Researcher: The target is a heavy-metal-associated domain-containing protein from Arenibacter, possibly a single domain of it.

Target sequence: MWAVAKIQHLKTDADRLKIIRNLNRILDIRVVDVDVLEGKLFFRYKNSFAFEQAKRELYRIGYPMITYTRSGEPNESTDQSYWT

Starting antibody Fv, each chain numbered sequentially: VH: EVQLVESGAEVKKPGASVKVSCKASGYGFTEFPIHWVRQAPGQRLEWMGWIAIPMDYPKYSQKFQDRVTITRDTSASTAYMELSSLRSEDTAIYYCARTLEYDWNSRRPYDHVPIAYWGQGTLVTVSS VL: QSALTQPASVSGSPGQSITISCTGTSSDVGLSNYVSWFQQHPGKAPKLMLYDVSKRPSGVSSRFSGSKSGNTASLTISGLQAEDEADYYCSSVTINGRWVFGGGTKLTVL

Predicted complex (target, then binder):
Amino acid sequence: MWAVAKIQHLKTDADRLKIIRNLNRILDIRVVDVDVLEGKLFFRYKNSFAFEQAKRELYRIGYPMITYTRSGEPNESTDQSYWT
Amino acid sequence: EVQLVESGAEVKKPGASVKVSCKASGYGFTEFPIHWVRQAPGQRLEWMGWIAIPMDYPKYSQKFQDRVTITRDTSASTAYMELSSLRSEDTAIYYCARTLEYDWNSRRPYDHVPIAYWGQGTLVTVSS
Amino acid sequence: QSALTQPASVSGSPGQSITISCTGTSSDVGLSNYVSWFQQHPGKAPKLMLYDVSKRPSGVSSRFSGSKSGNTASLTISGLQAEDEADYYCSSVTINGRWVFGGGTKLTVL
């Protein structure tokens, strides 16, 4: 399963490295990309528990998810305005 | 067998745009990112960007970010690279490429998987 | 964007060993283990010869080996053969997730 999330306070390469380091500790999470310019995190997760772990960890380290899109959501009907 | 088949050669005038296609076969198209790399005659390879196919997630090199758009059509198993505002120095062979398989146990960032499988290349000639 | 530095050309005789260097900075080669090497014959697409500094993909001869020290990665070809005559490119991924290539080295087999 795949997700793209807009991340608050993601502005520098130091922020990128901190996010990668902390998310890599989660067994069922893999970082795909951290885009500093767009403030976006792209990652894979094996199950909904792992997704919630990533969301909590990002909140804990000061980079909360604002909005997100996940693979397997209703196709093409997914609107980022529904997510926080 | 992994195959990437690119669209045919193109001749363009300065200021035009070009859109190169890359049709993938022999693997699950959405399982792997596609990179775009160009090579001007007698010059080095130059990374242009990539797309993480499942989420329509492109990333661009700083040099090209203002002129390049990388997209995909998952139903056609095809990636696209469009380069706008063409100049004579954009004359090059444009390659699409797929990575090696991602090793989940490696914990490497997904954007660090080595480039391995290349299309045949598309010659784009920009001349007045 | 910085390019990785390679010698413009190297040459060797059949049966000899040659080494091609690829020098960058700490941000692309020094701190990264994600160095790859590509072989390109005239009119052909590049072929992956080594990845992760020293790993060979399936079907690549053990005559091709790689190493890294500091900011310099090296490709060594032992038992040089006529078909090894080609251009060779190194690549790396910077700590910010962007790909960079070397300028290329033309290998001539005399």
């Amino acid at each position: 399963m795949w997700a793209v999330a807009k991340i608050q306070h993601l502005k520098t390469d130091a922020d990128r490295l901190k996010i990668i380091r902390n998310l890599n500790r989660i067994l069922d999470i893999r970082v795909v990309d951290v885009d500093v310019l767009e403030g976006k995190l792209f990652f894979r997760y094996k199950n909904s528990f792992a997704f919630e772990q990533a969301k909590r960890e990002l909140y804990r380290i000061g980079y909360p998810m604002i909005t997100y899109t996940r693979s397997g959501e209703p196709n093409e009907s997914t609107d980022q305005s529904y997510w926080t | 067998e992994v195959q990437l088949v690119e669209s045919g050669a193109e001749v363009k005038k300065p200021g035009a745009s070009v859109k190169v296609s890359c049709k993938a076969s022999g693997y699950g198209f959405t399982e792997f990112p596609i990179h775009w790399v160009r090579q001007a005659p007698g010059q080095r390879l130059e990374w242009m960007g990539w797309i993480a196919i499942p989420m329509d997630y492109p990333k661009y090199s700083q040099k090209f970010q203002d002129r390049v758009t990388i997209t995909r059509d998952t139903s056609a198993s095809t990636a696209y690279m469009e380069l706008s505002s063409l100049r004579s120095e954009d004359t090059a062979i444009y390659y699409c490429a797929r990575t090696l398989e991602y090793d989940w146990n490696s914990r490497r960032p997904y954007d660090h998987v080595p480039i391995a499988y290349w299309g045949q290349g598309t010659l784009v000639t920009v001349s007045s | 964007q910085s390019a990785l530095t390679q010698p413009a050309s190297v040459s060797g005789s059949p049966g000899q060993s040659i080494t091609i260097s690829c020098t960058g900075t700490s941000s692309d080669v020094g701190l990264s283990n994600y160095v790859s090497w590509f072989q390109q014959h005239p009119g052909k697409a590049p072929k992956l010869m080594l990845y992760d500094v020293s790993k060979r993909p399936s079907g690549v001869s053990s005559r091709f080996s790689g190493s890294k020290s500091g900011n310099t990665a090296s490709l060594t070809i032992s038992g040089l053969q006529a078909e090894d005559e080609a251009d060779y490119y190194c690549s790396s991924v910077t700590i910010n997730g962007r790909w960079v290539f070397g300028g290329g080295t033309k290998l001539t087999v005399l």

Modeller: All the structures and binding effects here are computed, not measured.

Researcher: One variant changes heavy R to D at position 107 and Y to S at 110. Heavy R107 sits near the target's like-charged R30, while heavy Y110 rests on target W2 and V32 and pairs backbones with V31. Does this help or hurt?

Modeller: It is predicted to hurt, so the starting design remains the reference. No reliable binding arrangement emerges. Serine may be too small for that hydrophobic patch, but either substitution could be responsible.

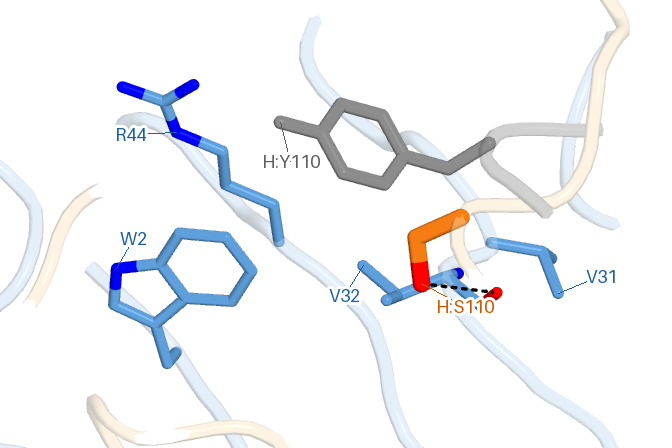
Heavy Y110S near target W2, V31 and V32, with the old side chain gray, the new one orange and target residues blue. Each close-up shows one of several predicted models, with close polar atoms joined by dashes; a bond that most other predictions lack is treated as absent in the text.

Researcher: Heavy Y102 lies against target R30. Does Y to D at position 102 loosen the hold?

Modeller: No, the predicted hold becomes firmer, and this becomes the reference. The aspartate only grazes R30, but heavy D103 gains a backbone hydrogen bond to it, and heavy W104 reaches target I29. A negative charge near the arginine probably helps settle CDR-H3.

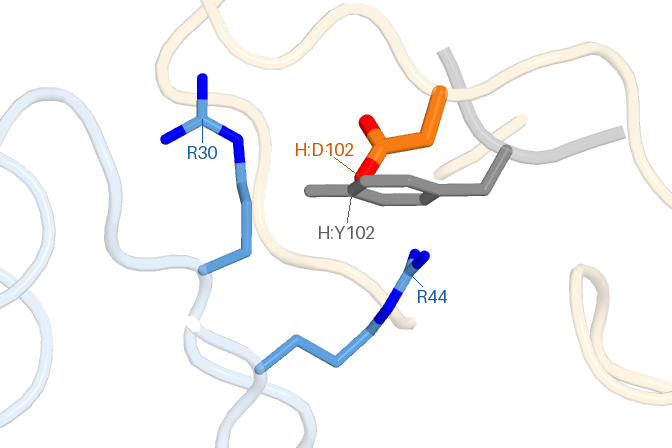
Heavy Y102D with target R30 and R44.

Researcher: In this reference, heavy R107 leans on target N24. Is binding better after R to K at position 107?

Modeller: No, it is predicted to be worse, so arginine stays. Lysine makes a backbone hydrogen bond with N24 and bonds to the target backbone at I26 and L27, while heavy M55 leaves target V32. The contacts don't clearly explain the decline.

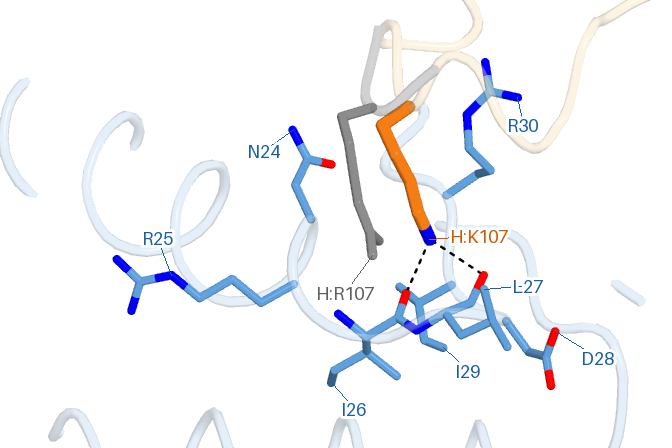
Heavy R107K with target residues N24 through R30.

Researcher: Take heavy N to G at position 105, heavy Y to L at 110 and light N to S at 96. Heavy N105 skims target L27 and R30, heavy Y110 holds target V31 and V32, and light N96 brushes target D13 and R16. True or false: this variant binds less tightly than the reference.

Modeller: False; it is predicted to bind more tightly, and all three carry forward. Glycine has no lasting contact, leucine keeps the tyrosine's backbone bond and packing, and serine still only brushes the target. Heavy P109 now meets target I20, and light I95 meets target D13. The loops may sit better, though no single substitution can take the credit.

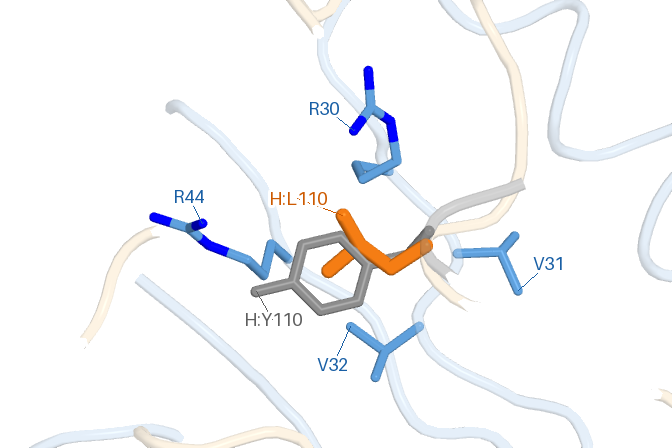
Heavy Y110L with target R30, V31, V32 and R44.

Researcher: Heavy D111 forms a salt bridge with target R16 and lies close to target D33. Does D to S at position 111 improve complementarity?

Modeller: Yes, predicted binding improves, giving a new reference. Serine pairs backbones with target V32, and both touches and hydrogen-bonds to D33. Replacing repulsion between two acids with a hydrogen bond apparently outweighs the lost salt bridge.

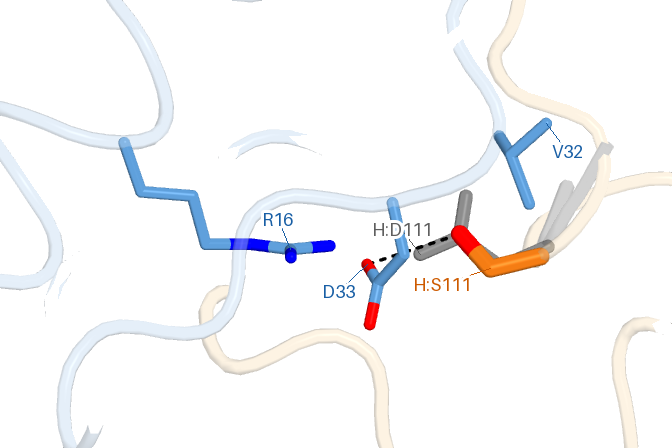
Heavy D111S with target R16, V32 and D33.

Researcher: Heavy P33, in CDR-H1, has no consistent target contact. Does P to L at position 33 help or hurt?

Modeller: Neither, by prediction, so proline stays. Leucine just reaches target V32, while heavy M55 shifts from V32 toward target T69 and R70. These changes may simply cancel.

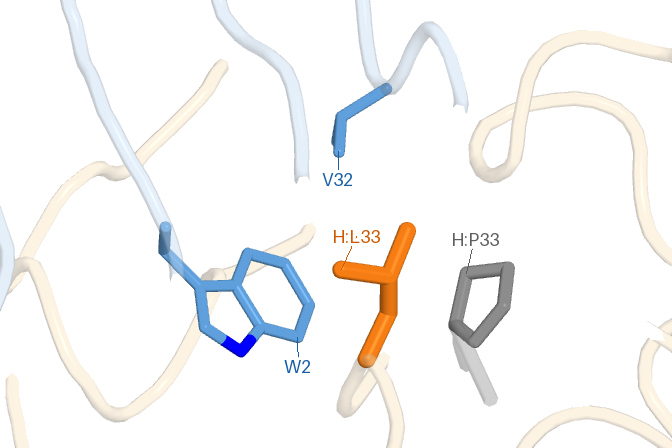
Heavy P33L with target W2 and V32.

Researcher: Consider heavy S to D at position 111 with I to L at 115. Heavy S111 bonds to target V32 and D33, and heavy I115 makes no regular contact. Is the hold reduced?

Modeller: Yes, the predicted hold is much weaker, and neither is kept. Aspartate loses both bonds and faces D33's negative charge, while leucine stays off the target. Repulsion is the likely cause, though the pair doesn't isolate it.

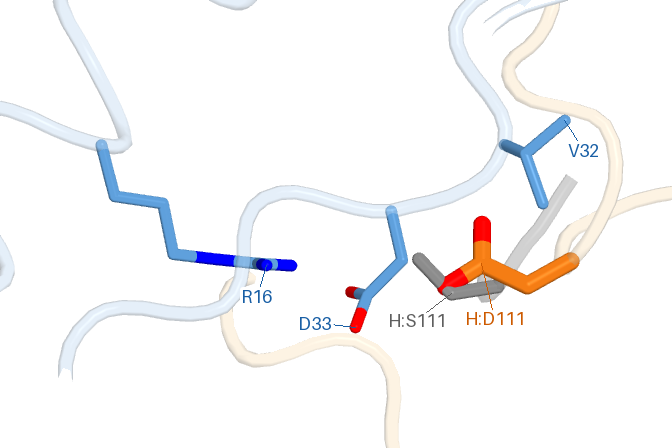
Heavy S111D with target R16, V32 and D33.

Researcher: Another variant has heavy Y to P at position 57, light S to R at 96 and light G to D at 97. Heavy Y57 hydrogen-bonds to target D33 and covers D33, D35 and F42. Both light residues graze target R16, and light S96 also grazes D13. Is binding better, or not?

Modeller: It is predicted to be far worse, with no dependable placement on the target, so the reference stands. Proline lacks tyrosine's hydroxyl and aromatic ring and could distort CDR-H2, but the new light-chain charges may also contribute.

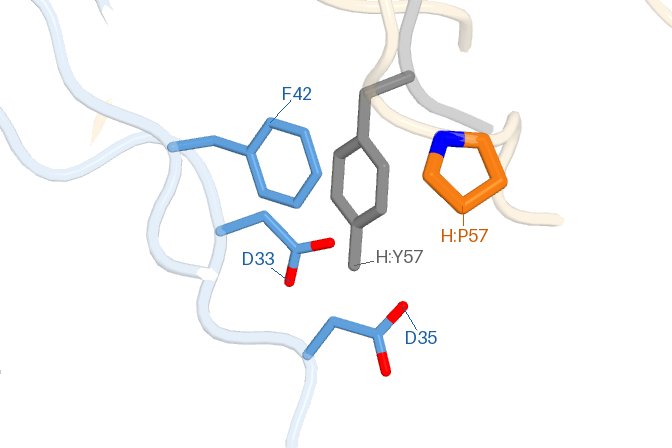
Heavy Y57P with target D33, D35 and F42.

Researcher: Heavy P109 nestles against target I20 and V31. True or false: P to R at position 109 makes binding less tight.

Modeller: True, according to the prediction, so proline stays. Arginine keeps both contacts but brings a positive charge near target R16. That repulsion, or losing proline's rigidity, could explain it.

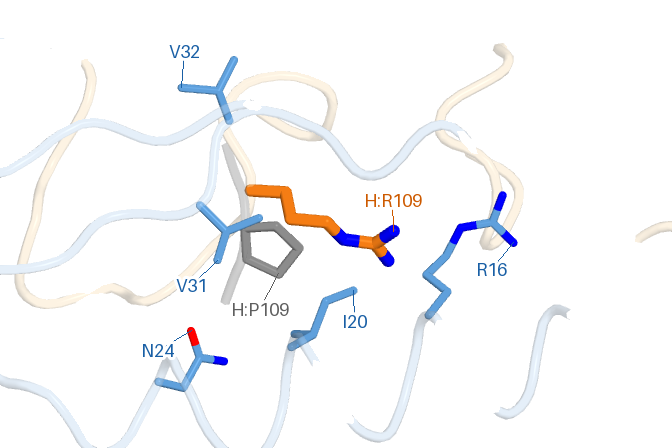
Heavy P109R with target R16, I20 and V31.

Researcher: Heavy P54 touches target W2. Does P to A at position 54 improve the fit?

Modeller: No, predicted binding is about the same, and the reference is unchanged. Alanine touches target R44 instead. Heavy D103 gains a salt bridge to R44, while heavy D102 loses one it has by now formed with target R30, and heavy S111 loses its backbone pairing. The exchange seems roughly even.

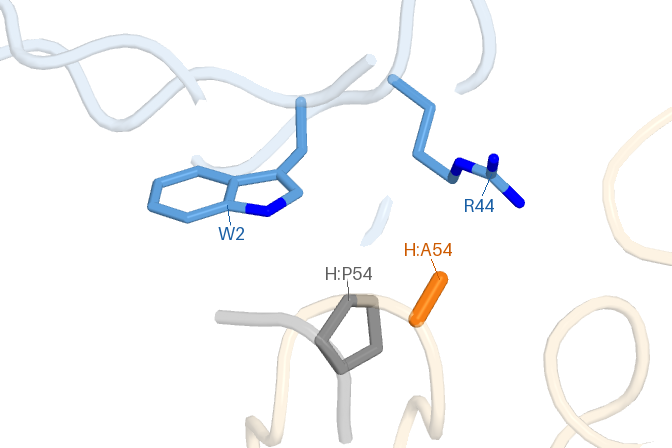
Heavy P54A with target W2 and R44.

Researcher: Back to heavy Y57, which spans target D33, D35 and F42. Does Y to N at position 57 help or hurt?

Modeller: It hurts greatly in the prediction, so tyrosine stays. Asparagine retains only the F42 contact. It can form hydrogen bonds, but is probably too short to reach D33 and too small to replace the ring.

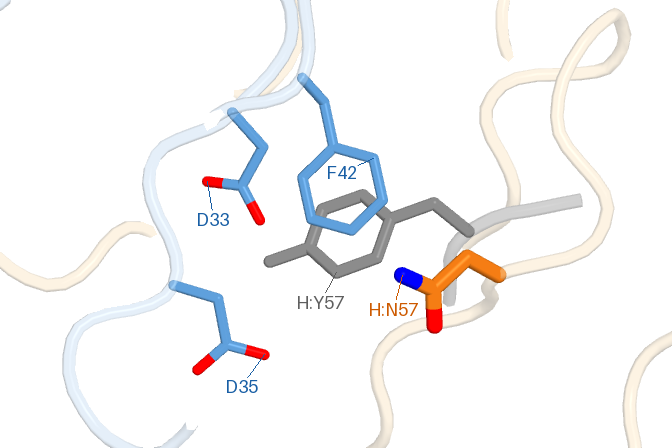
Heavy Y57N with target D33, D35 and F42.

Researcher: Now heavy P to A at position 54 comes with M to L at 55. Heavy P54 touches target W2, and heavy M55 sits among target W2, V32 and F42. Does the grip weaken?

Modeller: No, it is predicted to tighten, and this becomes the reference. Both positions keep their partners, and heavy L110 adds contact with W2. Since alanine alone makes little difference, the gain probably comes from leucine or the combination. A branched, less flexible side chain may suit this hydrophobic cluster.

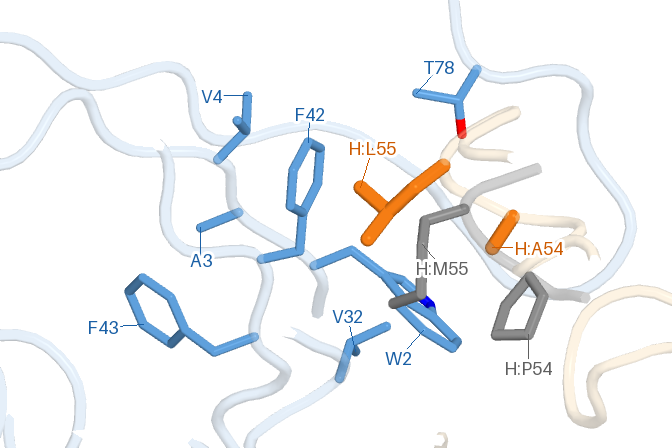
Heavy M55L and P54A with target W2, V32 and F42.

Researcher: Heavy S111 bonds to the backbone of target V32 and rests against D33. Is binding better after S to D at position 111 alone?

Modeller: No, it is predicted to be far worse, so serine stays. Aspartate loses the V32 bonds and sits near D33, and heavy W50, Y57 and P109 each lose a contact. This isolates the substitution and supports the inference that an acid beside D33 unsettles the surrounding interface.

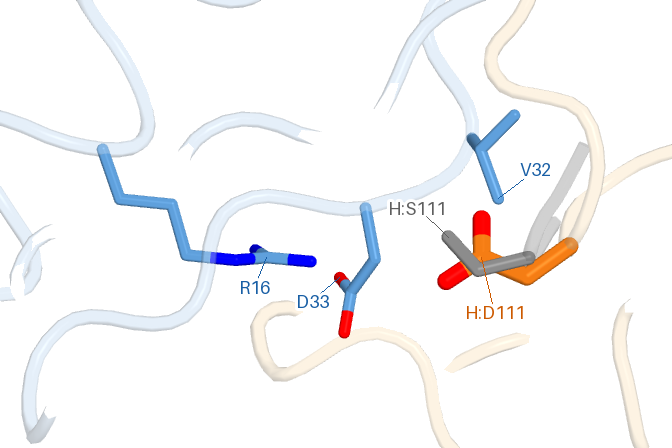
Heavy S111D with target R16, V32 and D33.

Researcher: Combine heavy P to R at position 109, heavy S to D at 111 and light G to A at 97. Heavy P109 contacts target I20 and V31, heavy S111 holds target V32 and D33, and light G97 skims target R16. True or false: this binds less tightly than the reference.

Modeller: True, predicted binding is weaker, and none is kept. The antibody shifts on the target, leaving arginine just brushing target N24 and R30, and aspartate and alanine without stable contacts. The shift may relieve repulsion, but heavy E31 loses its salt bridge to target R44.

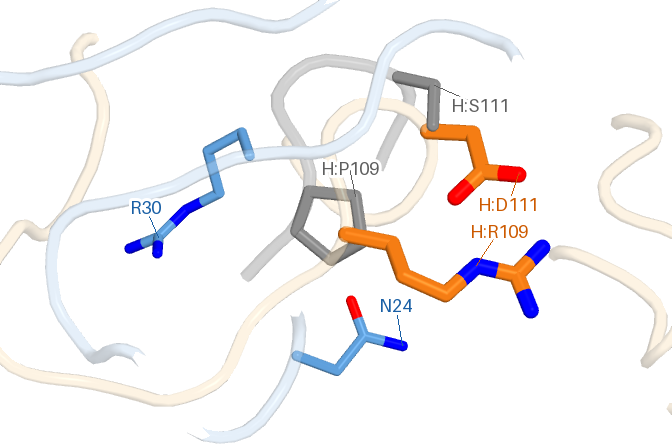
Heavy S111D and P109R with target N24 and R30, the old binder laid onto the new pose.

Researcher: What about heavy L to R at position 55 with L to I at 110? Both leucines touch target W2 and V32; heavy L55 also meets F42, and heavy L110 pairs backbones with V31. Does complementarity improve?

Modeller: No, predicted binding worsens sharply, so both leucines stay. Arginine leaves V32 and F42, touching target W2 and V4 and hydrogen-bonding to T69. Isoleucine keeps V31 and V32 but trades W2 for target R30. A charge in the hydrophobic cluster is a plausible cause, though isoleucine's shape could matter too.

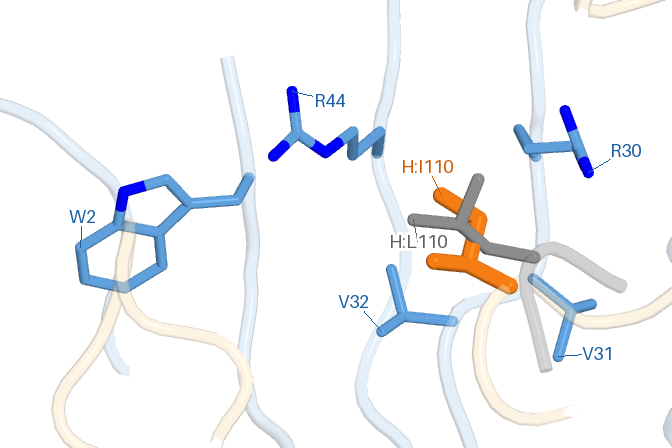
Heavy L110I with target W2, R30, V31 and V32.

Researcher: Which design is best overall?

Modeller: The current reference, predicted to bind far better than the start, with a confidently modelled interface. It carries heavy A54, L55, D102, G105, L110 and S111, plus light S96.

Its sequence: VH: EVQLVESGAEVKKPGASVKVSCKASGYGFTEFPIHWVRQAPGQRLEWMGWIAIALDYPKYSQKFQDRVTITRDTSASTAYMELSSLRSEDTAIYYCARTLEDDWGSRRPLSHVPIAYWGQGTLVTVSS VL: QSALTQPASVSGSPGQSITISCTGTSSDVGLSNYVSWFQQHPGKAPKLMLYDVSKRPSGVSSRFSGSKSGNTASLTISGLQAEDEADYYCSSVTISGRWVFGGGTKLTVL

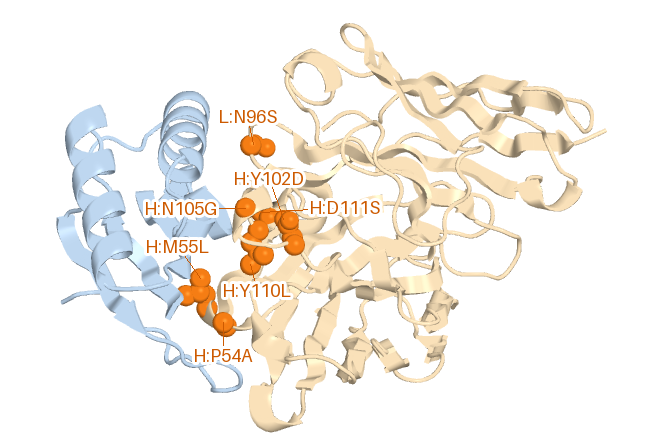
The final complex, with the target pale blue, the binder pale orange and side chains that differ from the start as orange spheres.

Researcher: What does this target want from a binder?

Modeller: The predictions favor a CDR-H3 lying along the target strand from R30 to D33, with backbone bonds from heavy 110 and 111. They favor small, neutral serine at heavy 111, aspartate at heavy 102 beside target R30, proline at heavy 109 against target I20 and V31, and arginine over lysine at heavy 107. Heavy W104 also makes broad contact, though no variant tests it.

Around target W2, V32 and F42, they favor hydrophobic side chains, with leucines at heavy 55 and 110. Heavy 57 is best served by tyrosine, which reaches target D33 while covering F42.

They disfavor an acid at heavy 111, a short side chain at heavy 57, arginine at heavy 109 and, less certainly, a charge at heavy 55.